Q: The target is a tetratricopeptide repeat-containing protein from Alphaproteobacteria.

Target sequence: MRKAADILYLLSTYAIKGQFVEKALIYSQSGHHLFPQDTRLLETYVFSLLLNGNYEKAEEVLKSTDIRSQNLDFLRLRLSMILKKTTEEKTQLARMYLST

Starting minibinder: MEEALSRWFSPETREKIRAVMEKVLSPEEREAFLRGLDAGDLDAYVLAAIFLAAAENGASLEEAREAYREFRALT

A model of the two together, with the target as the first chain:
Amino acid sequence: MRKAADILYLLSTYAIKGQFVEKALIYSQSGHHLFPQDTRLLETYVFSLLLNGNYEKAEEVLKSTDIRSQNLDFLRLRLSMILKKTTEEKTQLARMYLST
Amino acid sequence: MEEALSRWFSPETREKIRAVMEKVLSPEEREAFLRGLDAGDLDAYVLAAIFLAAAENGASLEEAREAYREFRALT
Repeated sequence: MRKAADILYLLSTYAIKGQFVEKALIYSQSGHHLFPQDTRLLETYVFSLLLNGNYEKAEEVLKSTDIRSQNLDFLRLRLSMILKKTTEEKTQLARMYLST
Repeated sequence: MEEALSRWFSPETREKIRAVMEKVLSPEEREAFLRGLDAGDLDAYVLAAIFLAAAENGASLEEAREAYREFRALT
């Protein structure tokens, strides 16, 4: 039902604005579970995963959905930047060791 | 907390939430839930929305039970 989805979205964003990142994740996960086709709840869930540092789960969720939105595309880009930077740093260290 | 629910829900909707609550929660869990609503606990509001989802046929009763169990495992 749309009204319950609206309330779950509101409570999730309220937790985000208050910087309660663990509650934001819990609330948005519950919302996405109950309303898997609600784009707002998916966006909020992925954003909350990033806020909590759950990058692998965020990638899994983004790969498993066929929902497209501008906000999800932004989150995909942000996640890829986070993962690329880590990979580049590891590659750089490996090159240093191999050249000695 | 009934005041907060009355701003979002008609008396009929509140009764539907209560009916689901009674099917999903044990007596001890019901008391804790109602105390949370009275205290303004956001967790309690999330639970009320979960029960509303079942009451409004946005989710089945079994989906509401699963969501409740998952929520409790995280809190």

A: Every structure and binding outcome here comes from computation, not measurement.

Q: Does the first round, p.Asp43Arg with p.Glu66Lys, improve or worsen binding?

A: It greatly worsens predicted binding. Binder Asp43 forms a salt bridge with target Lys23 and hydrogen bonds with Tyr27, while binder Glu66 only grazes target His33. The variant has no reliable bound model. Arginine may repel Lys23, but neither change is tested alone.

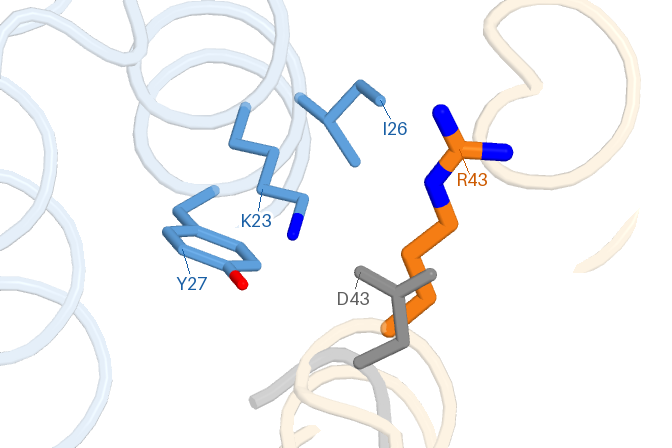
The p.Asp43Arg change beside target Lys23, Ile26 and Tyr27, with the old side chain gray, the new orange and the target blue. The close-ups each come from a single predicted structure, whose polar contacts are dashed; the text counts only contacts that most of the models share.

Q: Does p.Asn57Asp improve recognition of the target?

A: Yes, predicted recognition improves, making this the working design. In this binder loop, asparagine has no steady contact. Aspartate rests against target Arg2 and Phe35 and hydrogen-bonds to the backbone of Lys3 and Ala4. Its negative charge probably suits the exposed amides where that target helix begins.

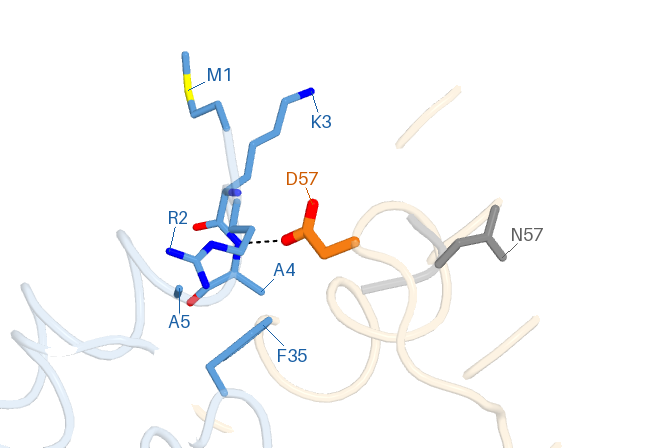
The p.Asn57Asp change near target Arg2, Lys3, Ala4 and Phe35, with the old binder overlaid on the new pose.

Q: Is p.Glu2Leu with p.Ala67Arg bad news for binding?

A: No, it is predicted to be good news, and both stay. Binder position 2 has no steady contact either way. In helix 5, Arg67 keeps alanine's contact with target Leu34 and also reaches His33, so its length may help, though its effect is not isolated.

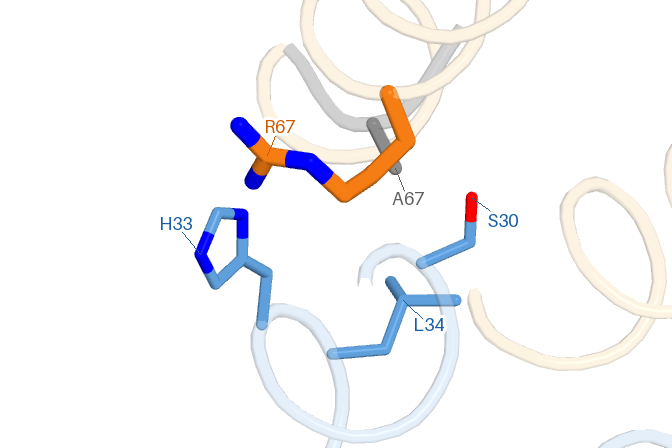
The p.Ala67Arg change beside target Ser30, His33 and Leu34.

Q: True or false: p.Leu42Met with p.Asp57Phe would outperform the working design.

A: False, it is predicted to underperform badly, with no dependable pose. Beforehand, binder Leu42 touches target Tyr27, and binder Asp57 makes backbone hydrogen bonds that a phenylalanine side chain cannot.

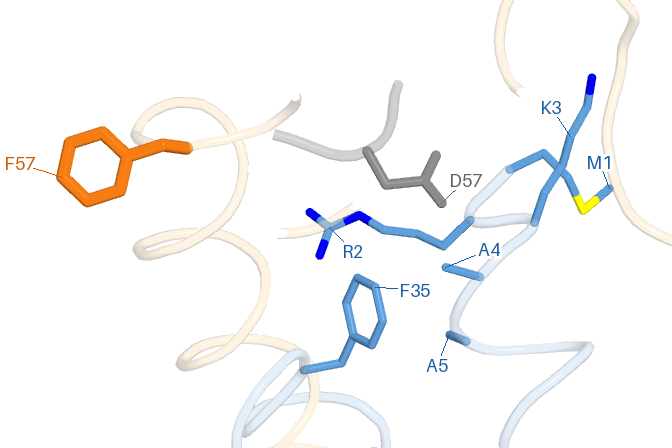
The p.Asp57Phe change, overlaid on the earlier pose near target Lys3, Ala4 and Phe35.

Q: Is the binder worse after p.Ala49Trp and p.Leu74Tyr?

A: Yes, it is modelled as far worse, with no convincing placement. Binder Ala49 in helix 4 sits against target Ile7 and Leu8, and binder Leu74 in helix 5 against target Ile26. Either aromatic replacement could crowd these sites.

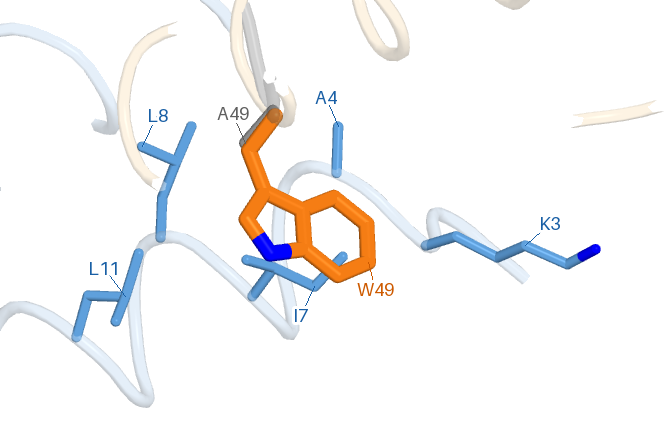
The p.Ala49Trp change, overlaid on the earlier pose near target Ala4, Ile7 and Leu8.

Q: Does p.Arg67Tyr improve or worsen binding?

A: It worsens predicted binding. Tyrosine still touches target His33 and Leu34, so local contacts do not explain it. Farther off, binder Glu56 loses its salt bridge to target Lys3, and binder Asp57 loses both hydrogen bonds to the target backbone.

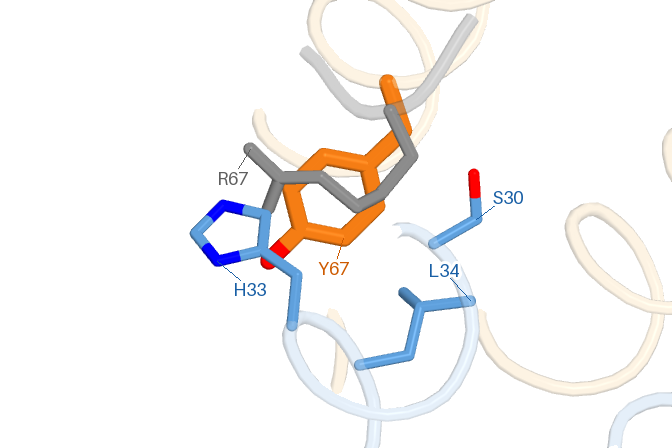
The p.Arg67Tyr change beside target Ser30, His33 and Leu34.

Q: Do p.Phe9Val, p.Asp43Leu and p.Ile50His improve recognition?

A: No, predicted recognition worsens sharply, leaving no trustworthy pose. Binder Phe9 and Ile50 normally meet target Ile7 and Leu34, respectively. Shrinking one, making the other polar, or removing the salt bridge of binder Asp43 could each be responsible.

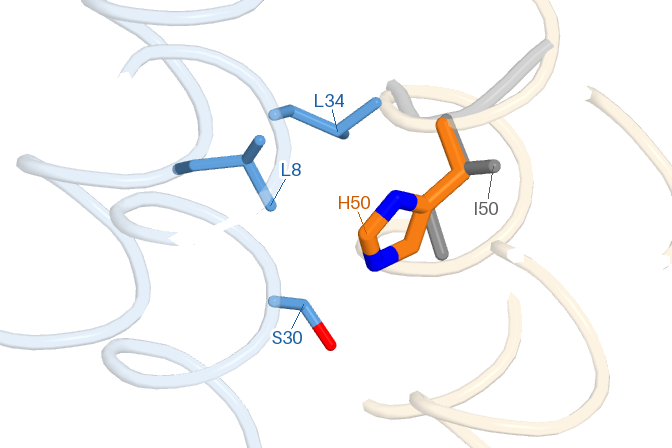
The p.Ile50His change, overlaid on the earlier pose near target Leu8, Ser30 and Leu34.

Q: Is p.Asp57Phe alone bad news?

A: Yes, the prediction is very bad news, again without a reliable pose. This change suffices without p.Leu42Met, probably because a bulky nonpolar ring cannot replace aspartate's bonds to the backbone of target Lys3 and Ala4.

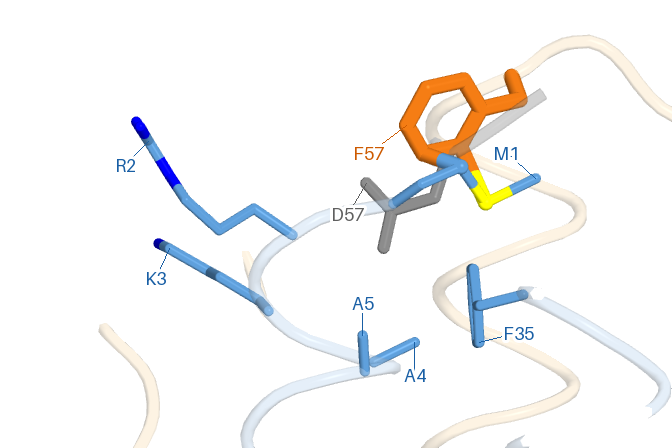
The p.Asp57Phe change near target Arg2, Lys3, Ala4 and Phe35.

Q: True or false: p.Leu74Ile would outperform the working design.

A: False, it is expected to fall far short. Both side chains touch target Ile26, yet binder Glu56 and Asp57 lose bonds to target Lys3, and the contact with target Arg2 goes. Isoleucine's branching near the backbone might shift the binder, but the local contact leaves so large a drop unexplained.

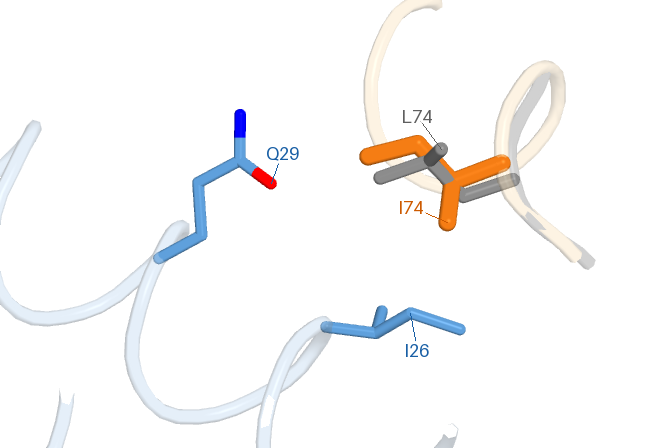
The p.Leu74Ile change beside target Ile26 and Gln29.

Q: Is the binder worse after p.Asp57Asn?

A: Yes, it is predicted to bind worse. Asparagine merely brushes target Leu34 and Phe35, giving up the backbone bonds, while binder Glu70 loses hydrogen bonds to target Gln29 and His33. Since the shape is nearly unchanged, charge probably matters here.

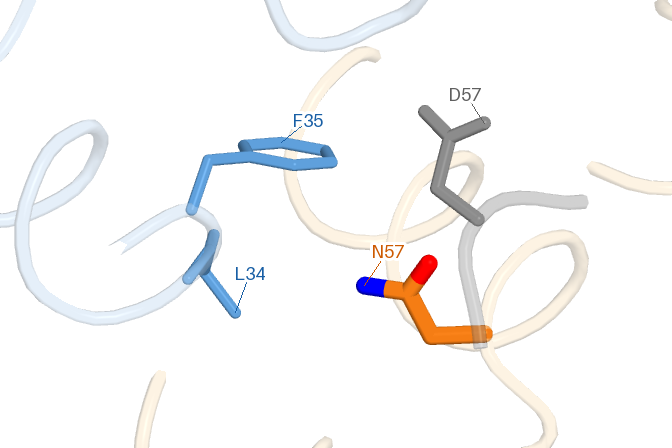
The p.Asp57Asn change near target Leu34 and Phe35, with the old binder overlaid on the new pose.

Q: Does a round of p.Trp8Tyr and p.Leu42Met improve or worsen binding?

A: It improves predicted binding, and both join the working design. In binder helix 1, Trp8 touches only target Ile7; tyrosine adds Lys3, Leu10 and a hydrogen bond to Asp6. Binder Met42 keeps leucine's contact with target Tyr27 and adds Leu11, Tyr14 and Ala15, a largely nonpolar patch that may suit its flexibility. Either change could drive the gain.

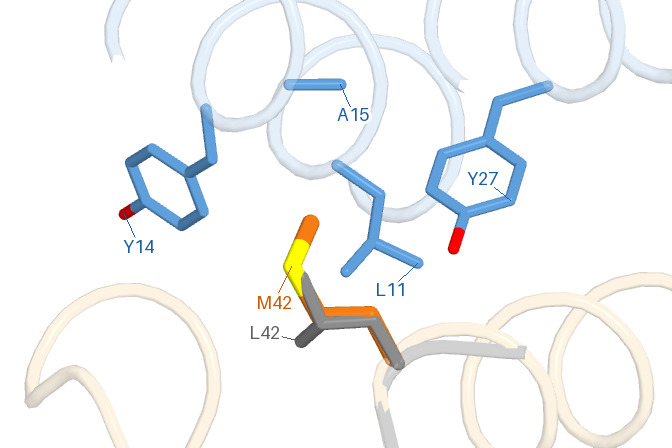
The p.Leu42Met change among target Leu11, Tyr14, Ala15 and Tyr27.

Q: Do p.Leu52Phe and p.Ala53Val improve recognition?

A: No, computed recognition is far worse, with no credible bound arrangement. In helix 4, binder Leu52 lies against target Lys3 and Ala4, and binder Ala53 against target Leu34 and Phe35. There may be no room to enlarge both.

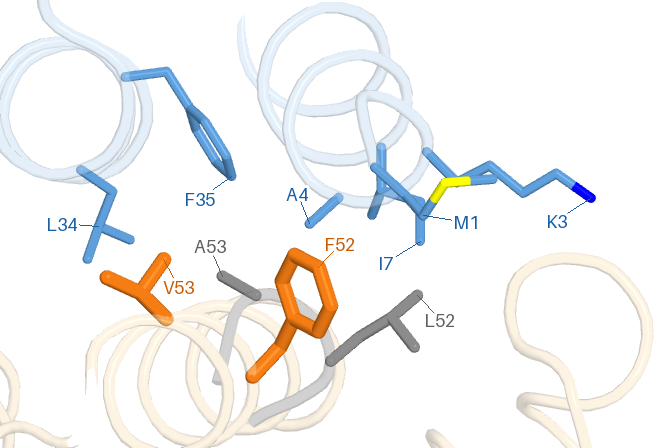
The p.Leu52Phe and p.Ala53Val changes near target Lys3, Ala4, Leu34 and Phe35.

Q: Are p.Ile50Thr, p.Leu52Val and p.Glu63Asp bad news?

A: Yes, predicted binding falls. Binder Thr50 and Asp63 retain contact with target Leu34, and the aspartate adds a hydrogen bond to His33. However, binder Val52 no longer reaches target Lys3, and binder Met42 loses target Tyr14 and Ala15. Looser packing may outweigh the new bond.

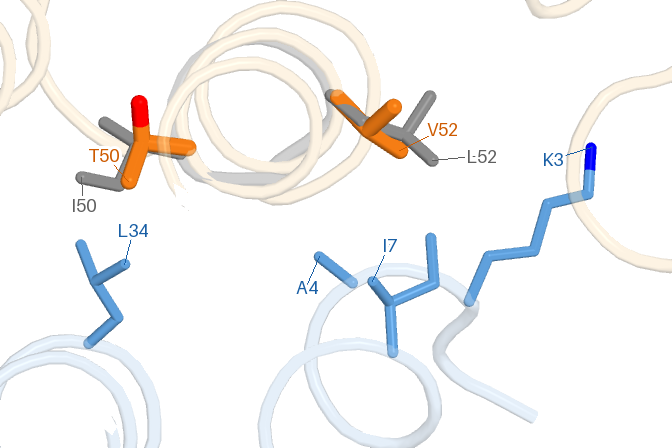
The p.Leu52Val and p.Ile50Thr changes near target Lys3, Ala4, Ile7 and Leu34.

Q: True or false: p.Tyr8Glu, p.Glu56Val and p.Glu63Leu together would outperform the working design.

A: False, they are predicted to do far worse. Binder Glu8 keeps none of tyrosine's steady contacts and may be repelled by target Asp6. Binder Leu63 loses target Leu34, while position 56 swaps a faint touch on target Lys3 for one on target Met1.

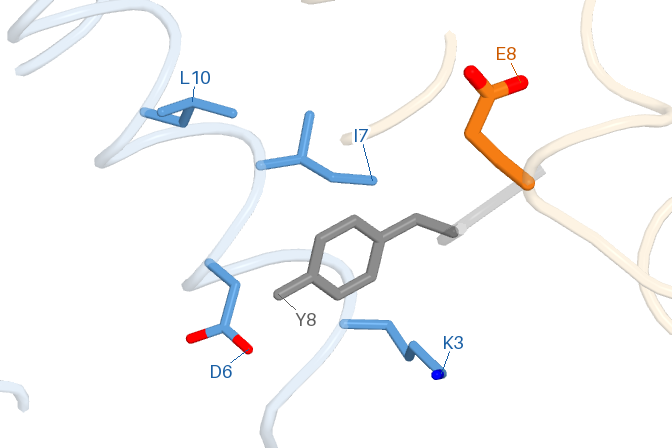
The p.Tyr8Glu change near target Lys3, Asp6, Ile7 and Leu10.

Q: Is the binder worse after p.Leu2Pro and p.Arg67Tyr?

A: No, predicted binding is about the same, and neither is kept. Binder Pro2 newly touches target Tyr14. Binder Tyr67 adds a hydrogen bond to target His33 and contact with Leu34, which binder Glu63 loses. Proline or the altered background may offset tyrosine's earlier cost.

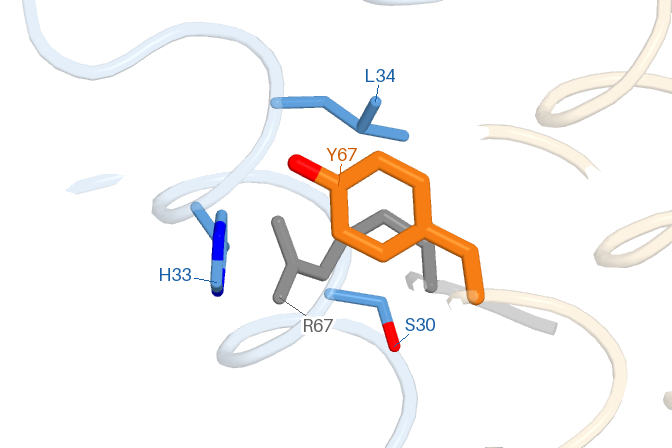
The p.Arg67Tyr change near target Ser30, His33 and Leu34.

Q: Does a round of p.Leu5Val, p.Val46Ala and p.Glu63Asp improve or worsen binding?

A: It improves modelled binding, and all three stay. Binder Val5 keeps target Leu10 and trades Ile7 for Leu11 and Tyr14. Binder Ala46 keeps target Tyr27 but releases Leu8 and Leu11. Binder Asp63 exchanges target Leu34 for a hydrogen bond to His33. Smaller side chains may let the helices settle better, though no single change can be credited.

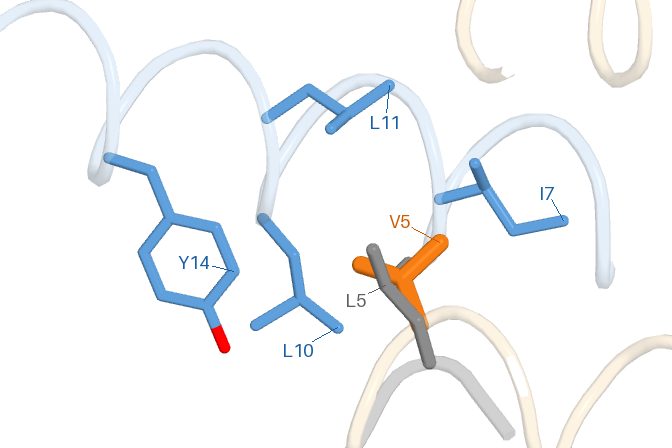
The p.Leu5Val change among target Ile7, Leu10, Leu11 and Tyr14.

Q: Which design is best overall?

A: That one, with a confident interface and far better predicted binding than the start. It carries p.Glu2Leu, p.Leu5Val, p.Trp8Tyr, p.Leu42Met, p.Val46Ala, p.Asn57Asp, p.Glu63Asp and p.Ala67Arg.

Final sequence: MLEAVSRYFSPETREKIRAVMEKVLSPEEREAFLRGLDAGDMDAYALAAIFLAAAEDGASLEDARERYREFRALT

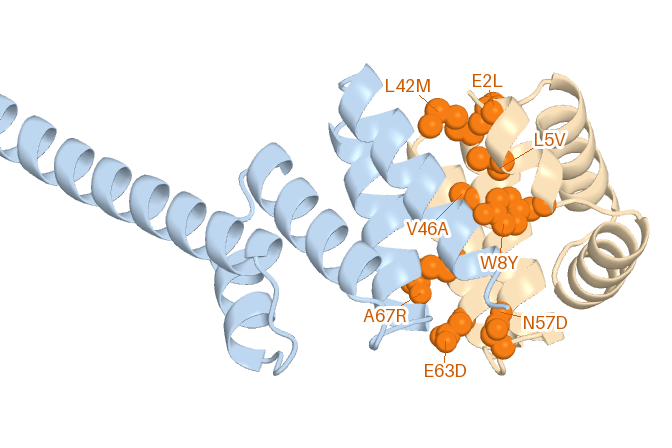
The final complex, with the target pale blue, the binder pale orange and changed side chains as orange spheres.

Q: What does this target want from a binder?

A: The predictions favor covering target Ile7, Leu11, Tyr14 and Tyr27 with nonpolar or aromatic side chains, including binder Val5, Tyr8, Phe9, Met42 and Phe71. Around them, binder Tyr8 bonds to target Asp6, binder Asp43 to target Lys23 and Tyr27, and binder Asp63 to target His33. Single changes support leucine at binder position 74 and aspartate at 57, although the final model shows the latter only against target Phe35.

They disfavor phenylalanine or asparagine at binder position 57 and isoleucine at 74. With less certainty, since the changes come in groups, they also disfavor enlarging binder Ala49 or Ala53, resizing Leu52, making Ile50 polar, replacing Asp43, or putting an acid at position 8.